The target is thioredoxin from Bacillota: MLTITTNSFENDVLRADKPVLVDFWAQWCPYCRRIAPAFDKVGEQYADTLISGKINYDEEPQLIERFGIDTIPTLLLFKDGKVLGSVVAPASKAAIEAFIKETLAQ

The starting design is an 85-residue minibinder: SARRRRVRRAKRKLLEILPEAEELLERAIAGEPEYDIVIELYELVTERGIPEGLVFKPLWRAFQEAVDAGDEELFRRKVRELAAR

Folding the sequences together gives this model.
């Protein structure tokens, strides 16, 4: 599980050899805290096929602005340096898995 | 910036939820657990279509300050100040 910052973003996400699943989160966000265990399990379970990482909403304002993140938690799925898809506030591990499957199938 | 304009717009919308947020404040001052209250306040913001990423942090800070002071008027004043900026 990566901690992705503005400084590491290009190497961690844009230059990655696998799809990168990114969670935008904040300490004050109760839905972020609720989904975090499920996100962590997905990251462990899919480690062979995805890179997983988190971006702190309060600490990375340039990334927040770049991707227009106005609601959290928001998950973005990157592949080959591009955003393939997004989902806002997934409520379960299964919802995260469905997002991954549907987004990568396109 | 376009984000700064979206933030101002979202802050003005906080006035729309003020009566309901004040009901939550009364419950918090009465001693209901912070964990339950923060979830309900967050849901109130999101159900009204207010982009919570733009406003929830200062709103929650204002809420907690008012709980600590036991002062509902303090909360109302701080929300109006946010909406005016």
């Amino acid at each position: 599980m990566l901690t992705i910052t503005t400084n590491s973003f290009e190497n961690d996400v844009l230059r990655a050899d696998k799809p990168v699943l990114v969670d935008f989160w904040a300490q004050w966000c109760p839905y972020c805290r609720r989904i975090a265990p499920a996100f962590d399990k997905v990251g462990e379970q899919y480690a062979d096929t995805l890179i997983s990482g988190k971006i702190n909403y309060d600490e990375e304002p340039q990334l927040i602005e770049r991707f227009g993140i106005d609601t959290i938690p928001t998950l973005l799925l990157f592949k080959d340096g591009k955003v393939l898809g997004s989902v806002v506030a997934p409520a379960s591990k299964a919802a995260i898995e469905a997002f991954i499957k549907e987004t990568l199938a396109q | 910036s376009a984000r700064r304009r979206r933030v101002r717009r979202a802050k003005r919308k906080l006035l729309e939820i003020l009566p309901e947020a004040e009901e939550l404040l009364e419950r918090a001052i009465a001693g209901e657990p912070e964990y339950d209250i923060v979830i309900e306040l967050y849901e109130l913001v999101t159900e009204r279509g207010i982009p919570e990423g733009l406003v929830f942090k200062p709103l929650w800070r204002a809420f907690q300050e008012a709980v600590d002071a036991g002062d509902e008027e303090l909360f109302r004043r701080k929300v109006r100040e946010l909406a005016a900026r």

The site combines a helical patch of the target, around P30 and Y31, with loops carrying W28 and C29, Y57 and D58, and the stretch from D70 to I72. The binder lays helix 2 against the helical patch and the start of helix 3 against the loops, while helix 1 reaches in with arginines. Every structure and outcome described here comes from computational prediction, not from measurement.

Each step makes one substitution in the parent sequence, meaning the best design so far. A substitution is carried forward only if it improves on that parent.

## Step 1: L54→I

With L54→I, in helix 3, predicted affinity falls. The leucine packs against target D70, whereas the isoleucine variant cannot be placed on the target with confidence. The two side chains are the same size, but isoleucine branches next to the backbone and is less suited to a helix, so shape may matter here as well as hydrophobicity.

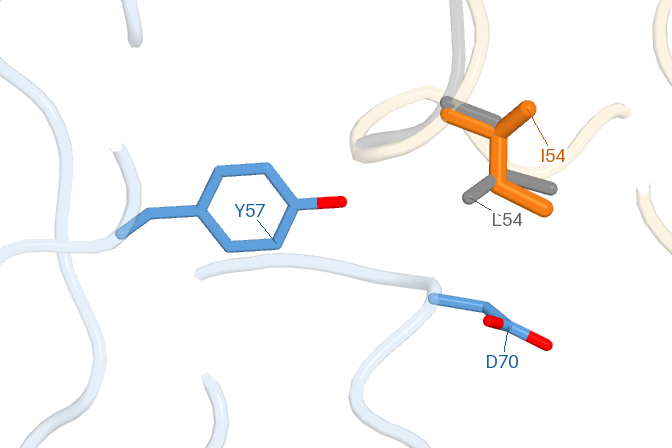
Binder L54→I beside target Y57 and D70, with the old side chain in gray, the new one in orange and target residues in blue. Dashes in these pictures mark polar contacts in a single prediction; the text follows the consensus of the predictions, so the two can differ.

## Step 2: Y42→V

Y42→V, in helix 2, makes the design less likely to bind, by the model. The tyrosine lies against target W28, C29, P30 and Y31 and hydrogen-bonds to the backbone of target I72. No reliable complex emerges with valine, which is probably too short to cover that surface and has no hydroxyl to make the bond.

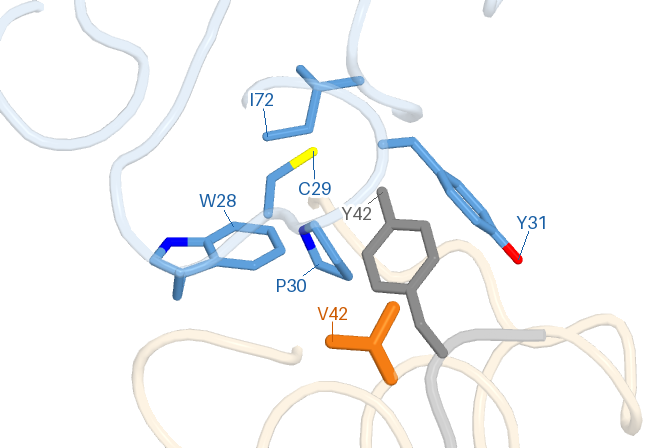
Binder Y42→V with target W28, C29, P30, Y31 and I72.

## Step 3: F56→A

Predicted affinity falls sharply with F56→A in helix 3. The phenylalanine rests against target W28, and the alanine variant has no well-defined binding position. A tryptophan offers a broad, flat surface that another aromatic ring can shield from water, and alanine's methyl group likely leaves much of it bare.

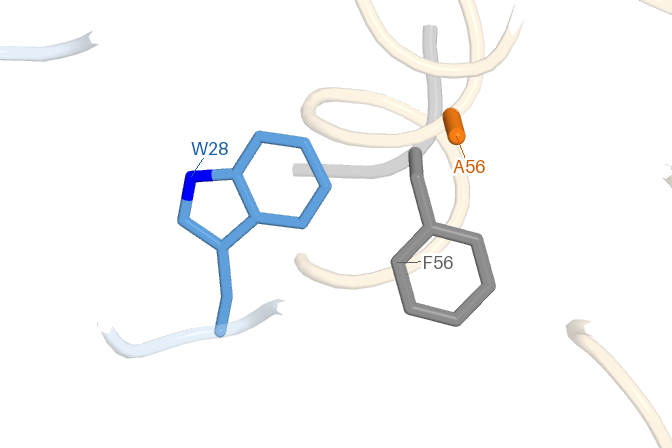
Binder F56→A beside target W28.

## Step 4: R3→V

The helix 1 substitution R3→V brings a large fall in predicted affinity. The arginine hydrogen-bonds to target Y57 and lies against target E65; with valine, the model is unsure where the binder sits. A long, positively charged hydrogen-bond donor seems to suit this polar part of the site, which a short hydrocarbon would struggle to reach.

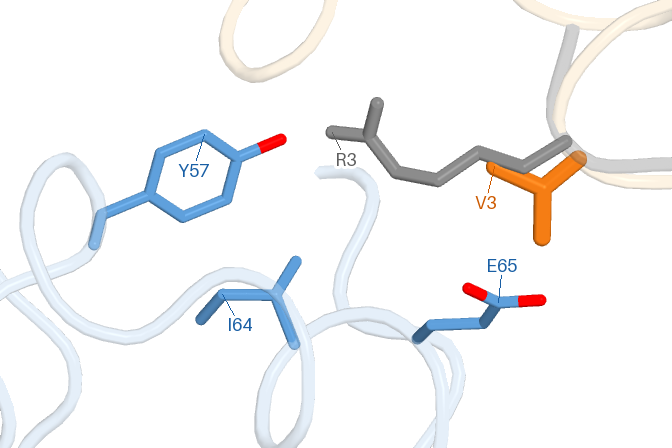
Binder R3→V with target Y57, I64 and E65.

## Step 5: K57→R

By the model, K57→R in helix 3 leaves the design less likely to bind. The lysine lies along target W28 and forms a salt bridge with target D58. Arginine keeps the charge, yet gives no dependable complex. Its broader, flat tip may be unable to meet the aspartate while the rest of the side chain stays against the ring.

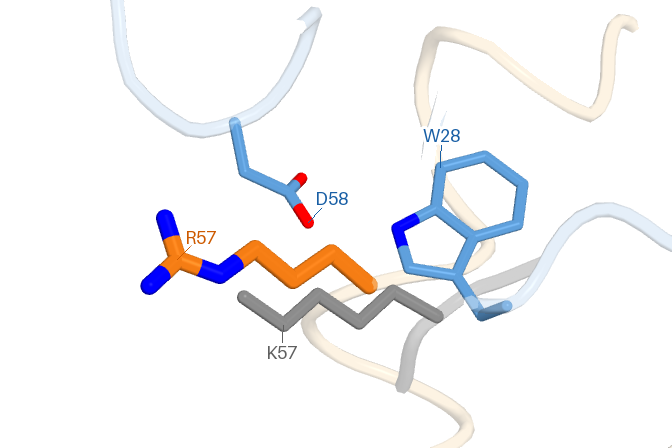
Binder K57→R beside target W28 and D58.

## Step 6: Y42→L

Y42→L causes predicted affinity to fall steeply. The parent's tyrosine covers the target from W28 to Y31 and bonds to the backbone of target I72, while the variant's placement is too uncertain to describe. Leucine is hydrophobic and comfortable in a helix, so the position appears to need something more: the ring, the hydroxyl or both. Neither valine nor leucine separates those possibilities.

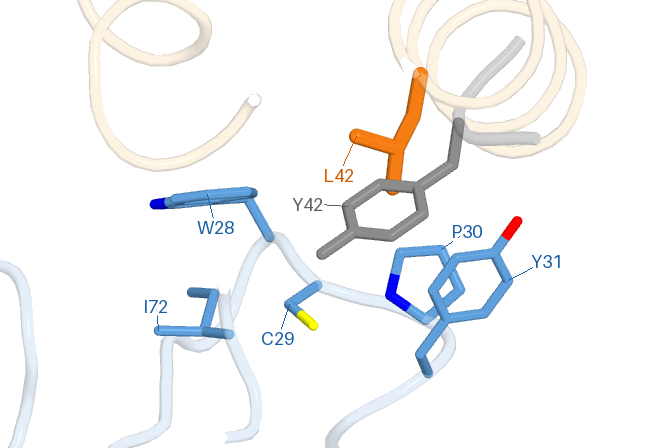
Binder Y42→L among target W28, C29, P30, Y31 and I72.

## Step 7: K57→A

Predicted affinity falls with K57→A. Alanine has neither the charge to pair with target D58 nor lysine's long stem to lay against target W28, and the prediction settles on no clear arrangement. Taken with the arginine result, this suggests that both the charge and the slender shape of lysine are useful. The starting design is still the parent sequence.

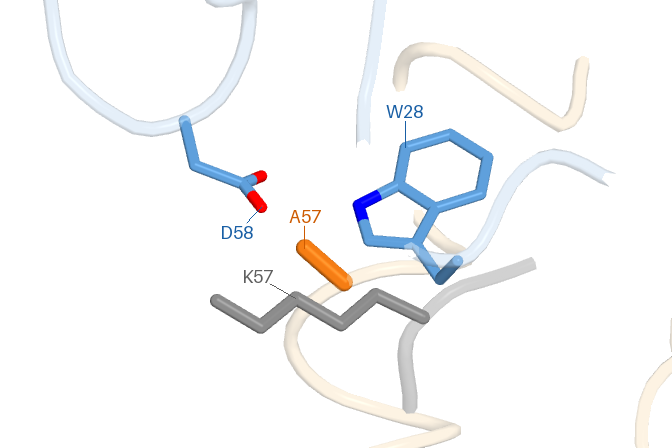
Binder K57→A with target W28 and D58.

## Step 8: E52→P

With E52→P, at the start of helix 3, predicted affinity rises. The glutamate packs against target T71 and hydrogen-bonds to the backbone of target I72. Proline keeps the packing and gives up the bond, so the contacts alone do not explain the gain. Proline often fits the first turn of a helix and may stiffen this segment in its bound shape; removing a negative charge near target D70 could also help. E52→P joins the parent sequence.

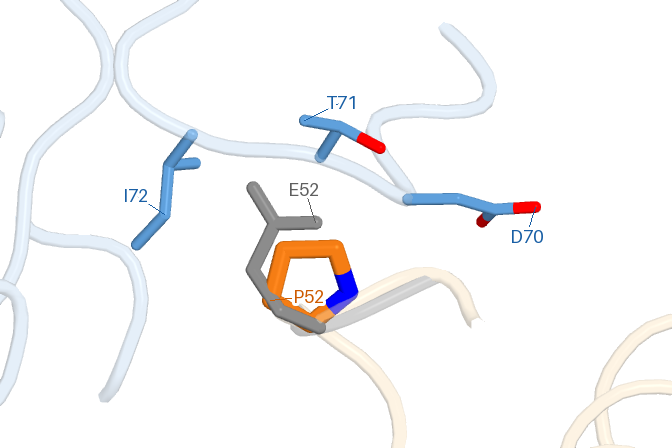
Binder E52→P beside target D70, T71 and I72.

## Step 9: G53→A

G53→A, one position further into helix 3, makes the design far less likely to bind, by the model. The glycine's backbone hydrogen-bonds to target Y57 and to the backbone of target D70, whereas the alanine variant cannot be docked with any certainty. Bonds between backbones require the chains to come very close, and even a methyl group may hold them apart.

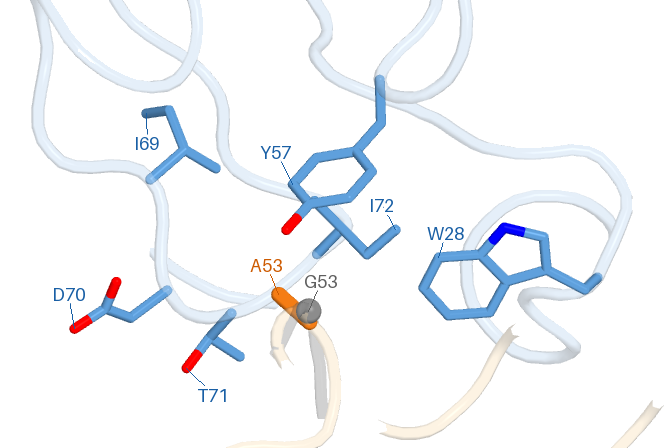
Binder G53→A with target W28, Y57 and I69 through I72.

## Step 10: E43→A

Predicted affinity rises with E43→A in helix 2. The glutamate hydrogen-bonds to target Y31 and lies against it, while alanine only grazes that residue. The gain is not evident from the contacts. Possibly the bond does not repay the cost of drawing a charged group partly out of water, or alanine steadies the helix. The parent sequence now carries E52→P/E43→A.

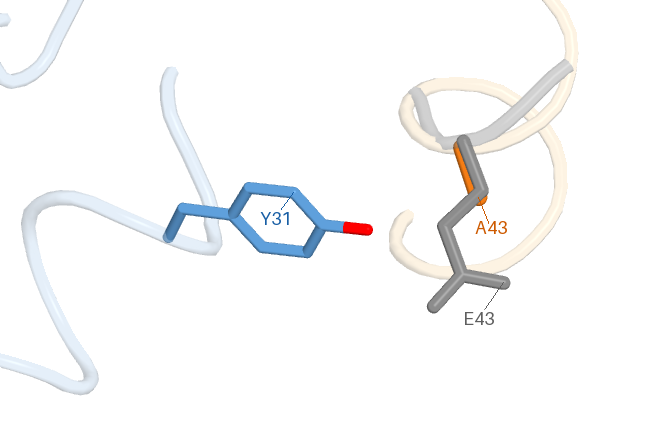
Binder E43→A beside target Y31.

## Step 11: L54→K

L54→K produces a steep fall in predicted affinity. The leucine rests against target D70, and although a lysine might seem a natural partner for an aspartate, the model finds no convincing complex. Together with the isoleucine result, this suggests that the position depends on leucine's particular fit. A nearby charge does not guarantee the geometry for a salt bridge.

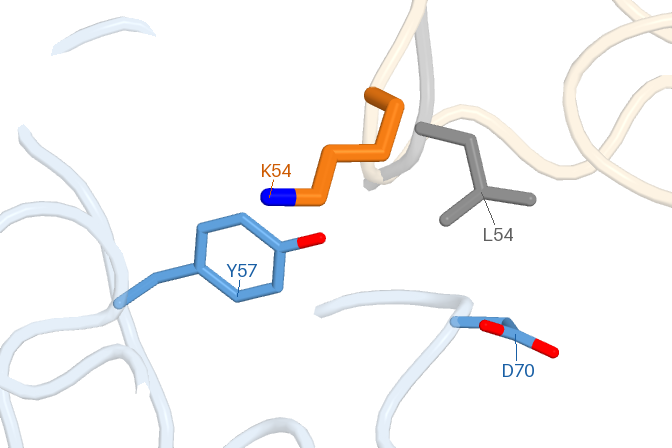
Binder L54→K with target Y57 and D70.

## Step 12: K57→G

After K57→G, the design is much less likely to bind, by the model. The salt bridge to target D58 disappears, and the packing against target W28 dwindles to a faint touch. Elsewhere, binder R3 gains contact with target E65 relative to the current parent, without making up the loss. Besides removing lysine's interactions, the flexible glycine may loosen helix 3.

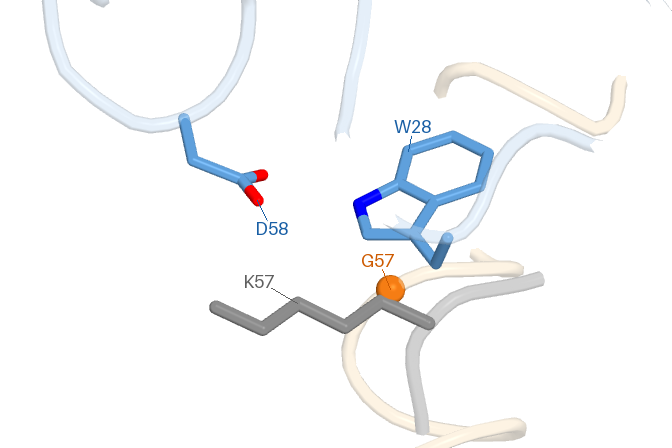
Binder K57→G beside target W28 and D58.

## Step 13: G53→A

G53→A is tried again, now in the parent that includes E43→A, and predicted affinity falls sharply. Glycine still makes its backbone bonds to target Y57 and D70, and the alanine variant again lacks a trustworthy placement. The change in helix 2 apparently does nothing to make room for a side chain here.

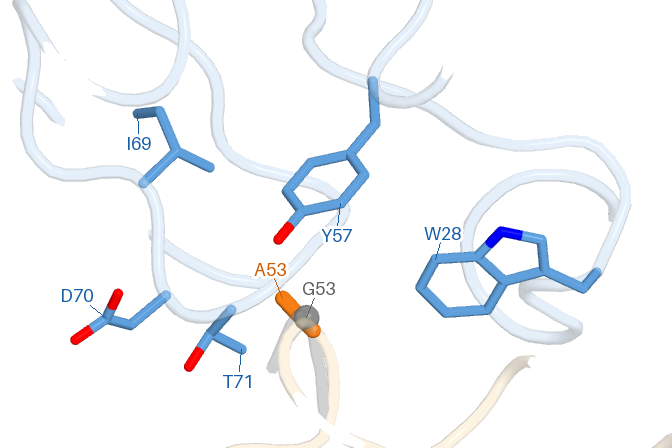
Binder G53→A with target W28, Y57, I69, D70 and T71.

## Step 14: T46→M

With T46→M, in helix 2, predicted affinity rises greatly. The threonine makes no consistent contact with the target, whereas methionine packs against both Y31 and T71 there. Its long, flexible, nonpolar side chain probably fills a space between the target's helix and loop that threonine cannot reach. Methionine also favors a helix more than threonine does. The parent sequence becomes E52→P/E43→A/T46→M.

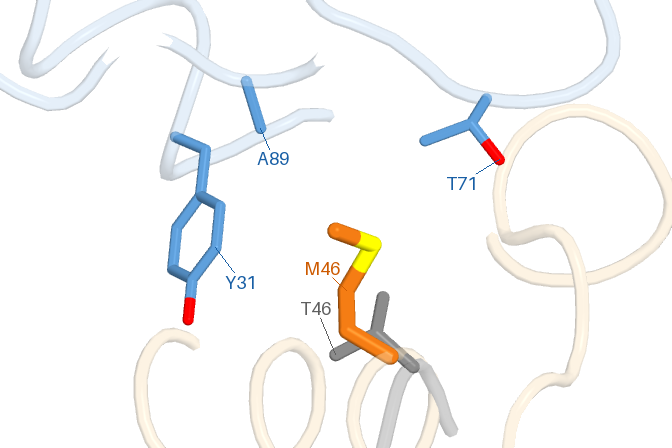
Binder T46→M with target Y31, T71 and A89.

## Step 15: G53→H

The model makes the G53→H variant far less likely to bind. In place of glycine's close backbone pairing with target Y57 and D70, it yields only an uncertain arrangement. If alanine already crowds this spot, a histidine ring would be expected to do so too, whatever hydrogen bonds it could offer.

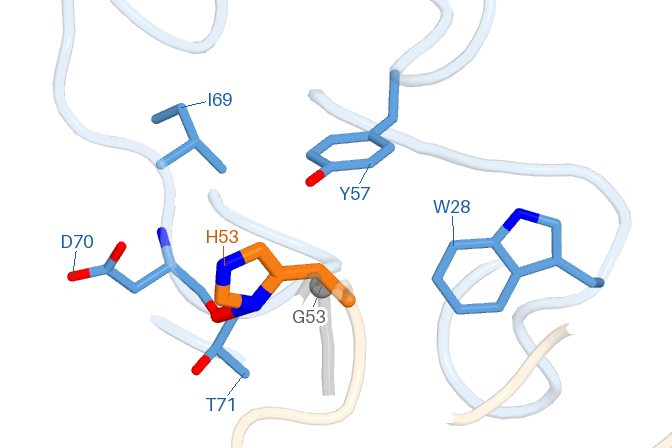
Binder G53→H among target W28, Y57, I69, D70 and T71.

## Step 16: G53→K

Predicted affinity falls a long way with G53→K. No credible complex remains in which to trace the backbone bonds to target Y57 and D70, even though lysine is flexible and opposite in charge to the aspartate. Small, aromatic and charged replacements have all fared badly, which points to a lack of space, or to a backbone shape that only glycine adopts easily.

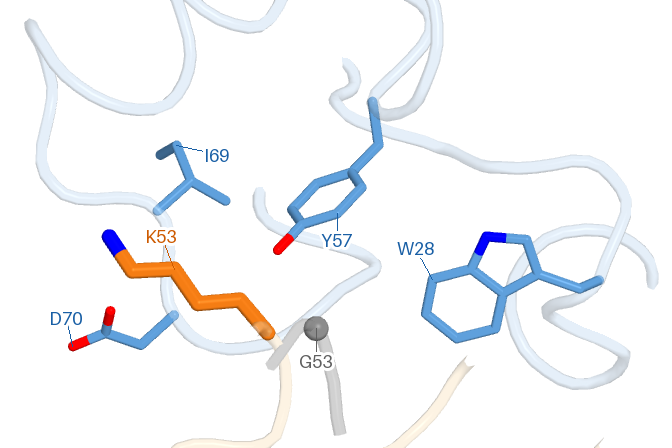
Binder G53→K with target W28, Y57, I69 and D70.

## Step 17: F56→I

F56→I leaves the design much less likely to bind, by the model. Phenylalanine packs against target W28, but with isoleucine the binder's position is unresolved. Since a sizeable aliphatic group is no substitute, any more than alanine is, the reach and flat face of the aromatic ring are probably what suit the tryptophan.

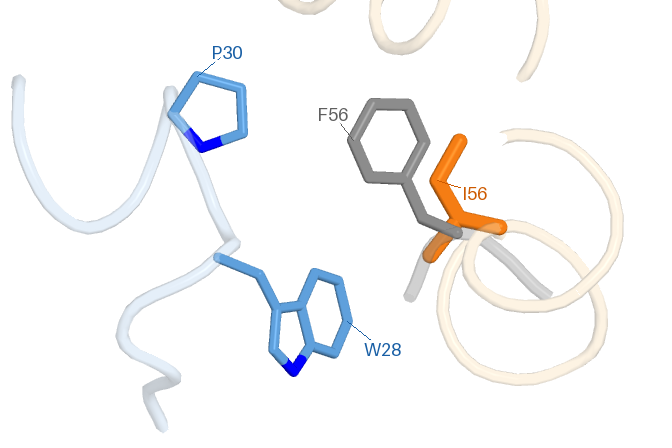
Binder F56→I beside target W28 and P30.

## Step 18: Y35→F

Predicted affinity is essentially unchanged by Y35→F in helix 2. The tyrosine only brushes target R33 and R34, and phenylalanine keeps a marginal contact with R33. The hydroxyl seems to contribute little at this edge of the site, and the substitution is not carried forward.

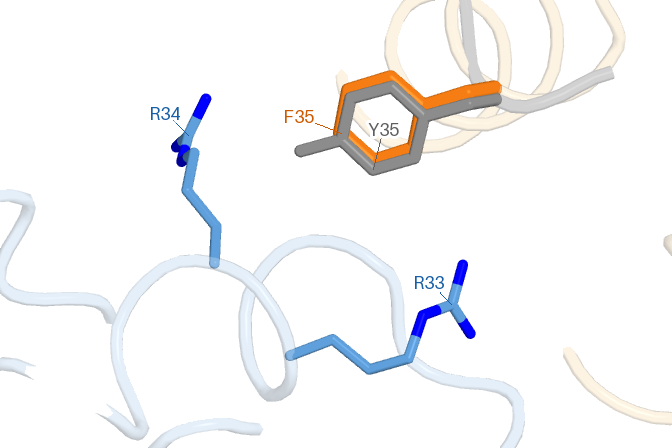
Binder Y35→F beside target R33 and R34.

## The resulting design

The best design overall carries E43→A/T46→M/E52→P, and its predicted affinity is far above that of the starting design. Its interface is modelled with confidence.

Its sequence is: SARRRRVRRAKRKLLEILPEAEELLERAIAGEPEYDIVIELYALVMERGIPPGLVFKPLWRAFQEAVDAGDEELFRRKVRELAAR

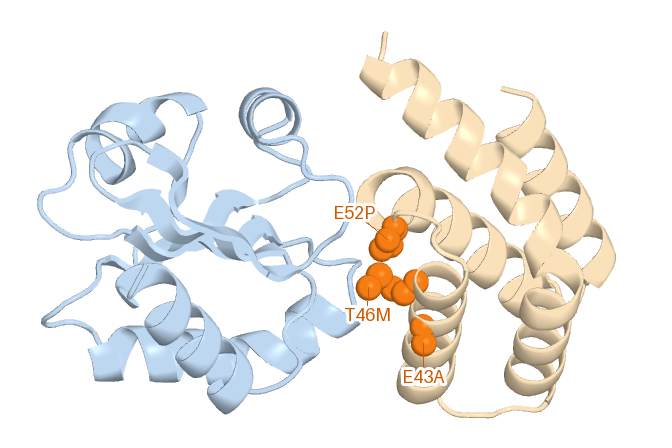
The whole final complex, with the target in pale blue, the binder in pale orange and the side chains of E43→A/T46→M/E52→P as orange spheres.

## What this target wants from a binder

The predictions favor a largely nonpolar face on helix 2. Binder V38 and I39 cover target P30, with I39 also meeting target Y31. Binder Y42 packs against target C29, P30 and Y31 and hydrogen-bonds to the backbone of target I72, a role that neither valine nor leucine fills. Position 46 benefits greatly from methionine, which is long enough to touch target Y31 and T71, and position 43 does better with a small alanine than with glutamate.

On helix 3, the predictions favor proline at 52 against target T71, followed by glycine at 53, whose backbone bonds to target Y57 and D70. Leucine at 54, along with binder P51 in the preceding loop, packs against target D70. Target W28 is best served by an aromatic ring at binder position 56 and a lysine at 57, which also pairs with target D58. From helix 1, R3 supplies a hydrogen bond to target Y57, and R6 a salt bridge to target D70, although no substitution tests R6.

The changes to avoid, by the model, are adding a side chain at binder position 53, trading the rings at 42 and 56 for aliphatic groups, shortening R3 or K57, and putting lysine at 54. Even the conservative L54→I and K57→R lower predicted affinity, while the glutamates at 43 and 52 are better replaced despite their hydrogen bonds. The predictions thus appear to favor close fit at each position over simply keeping every polar contact.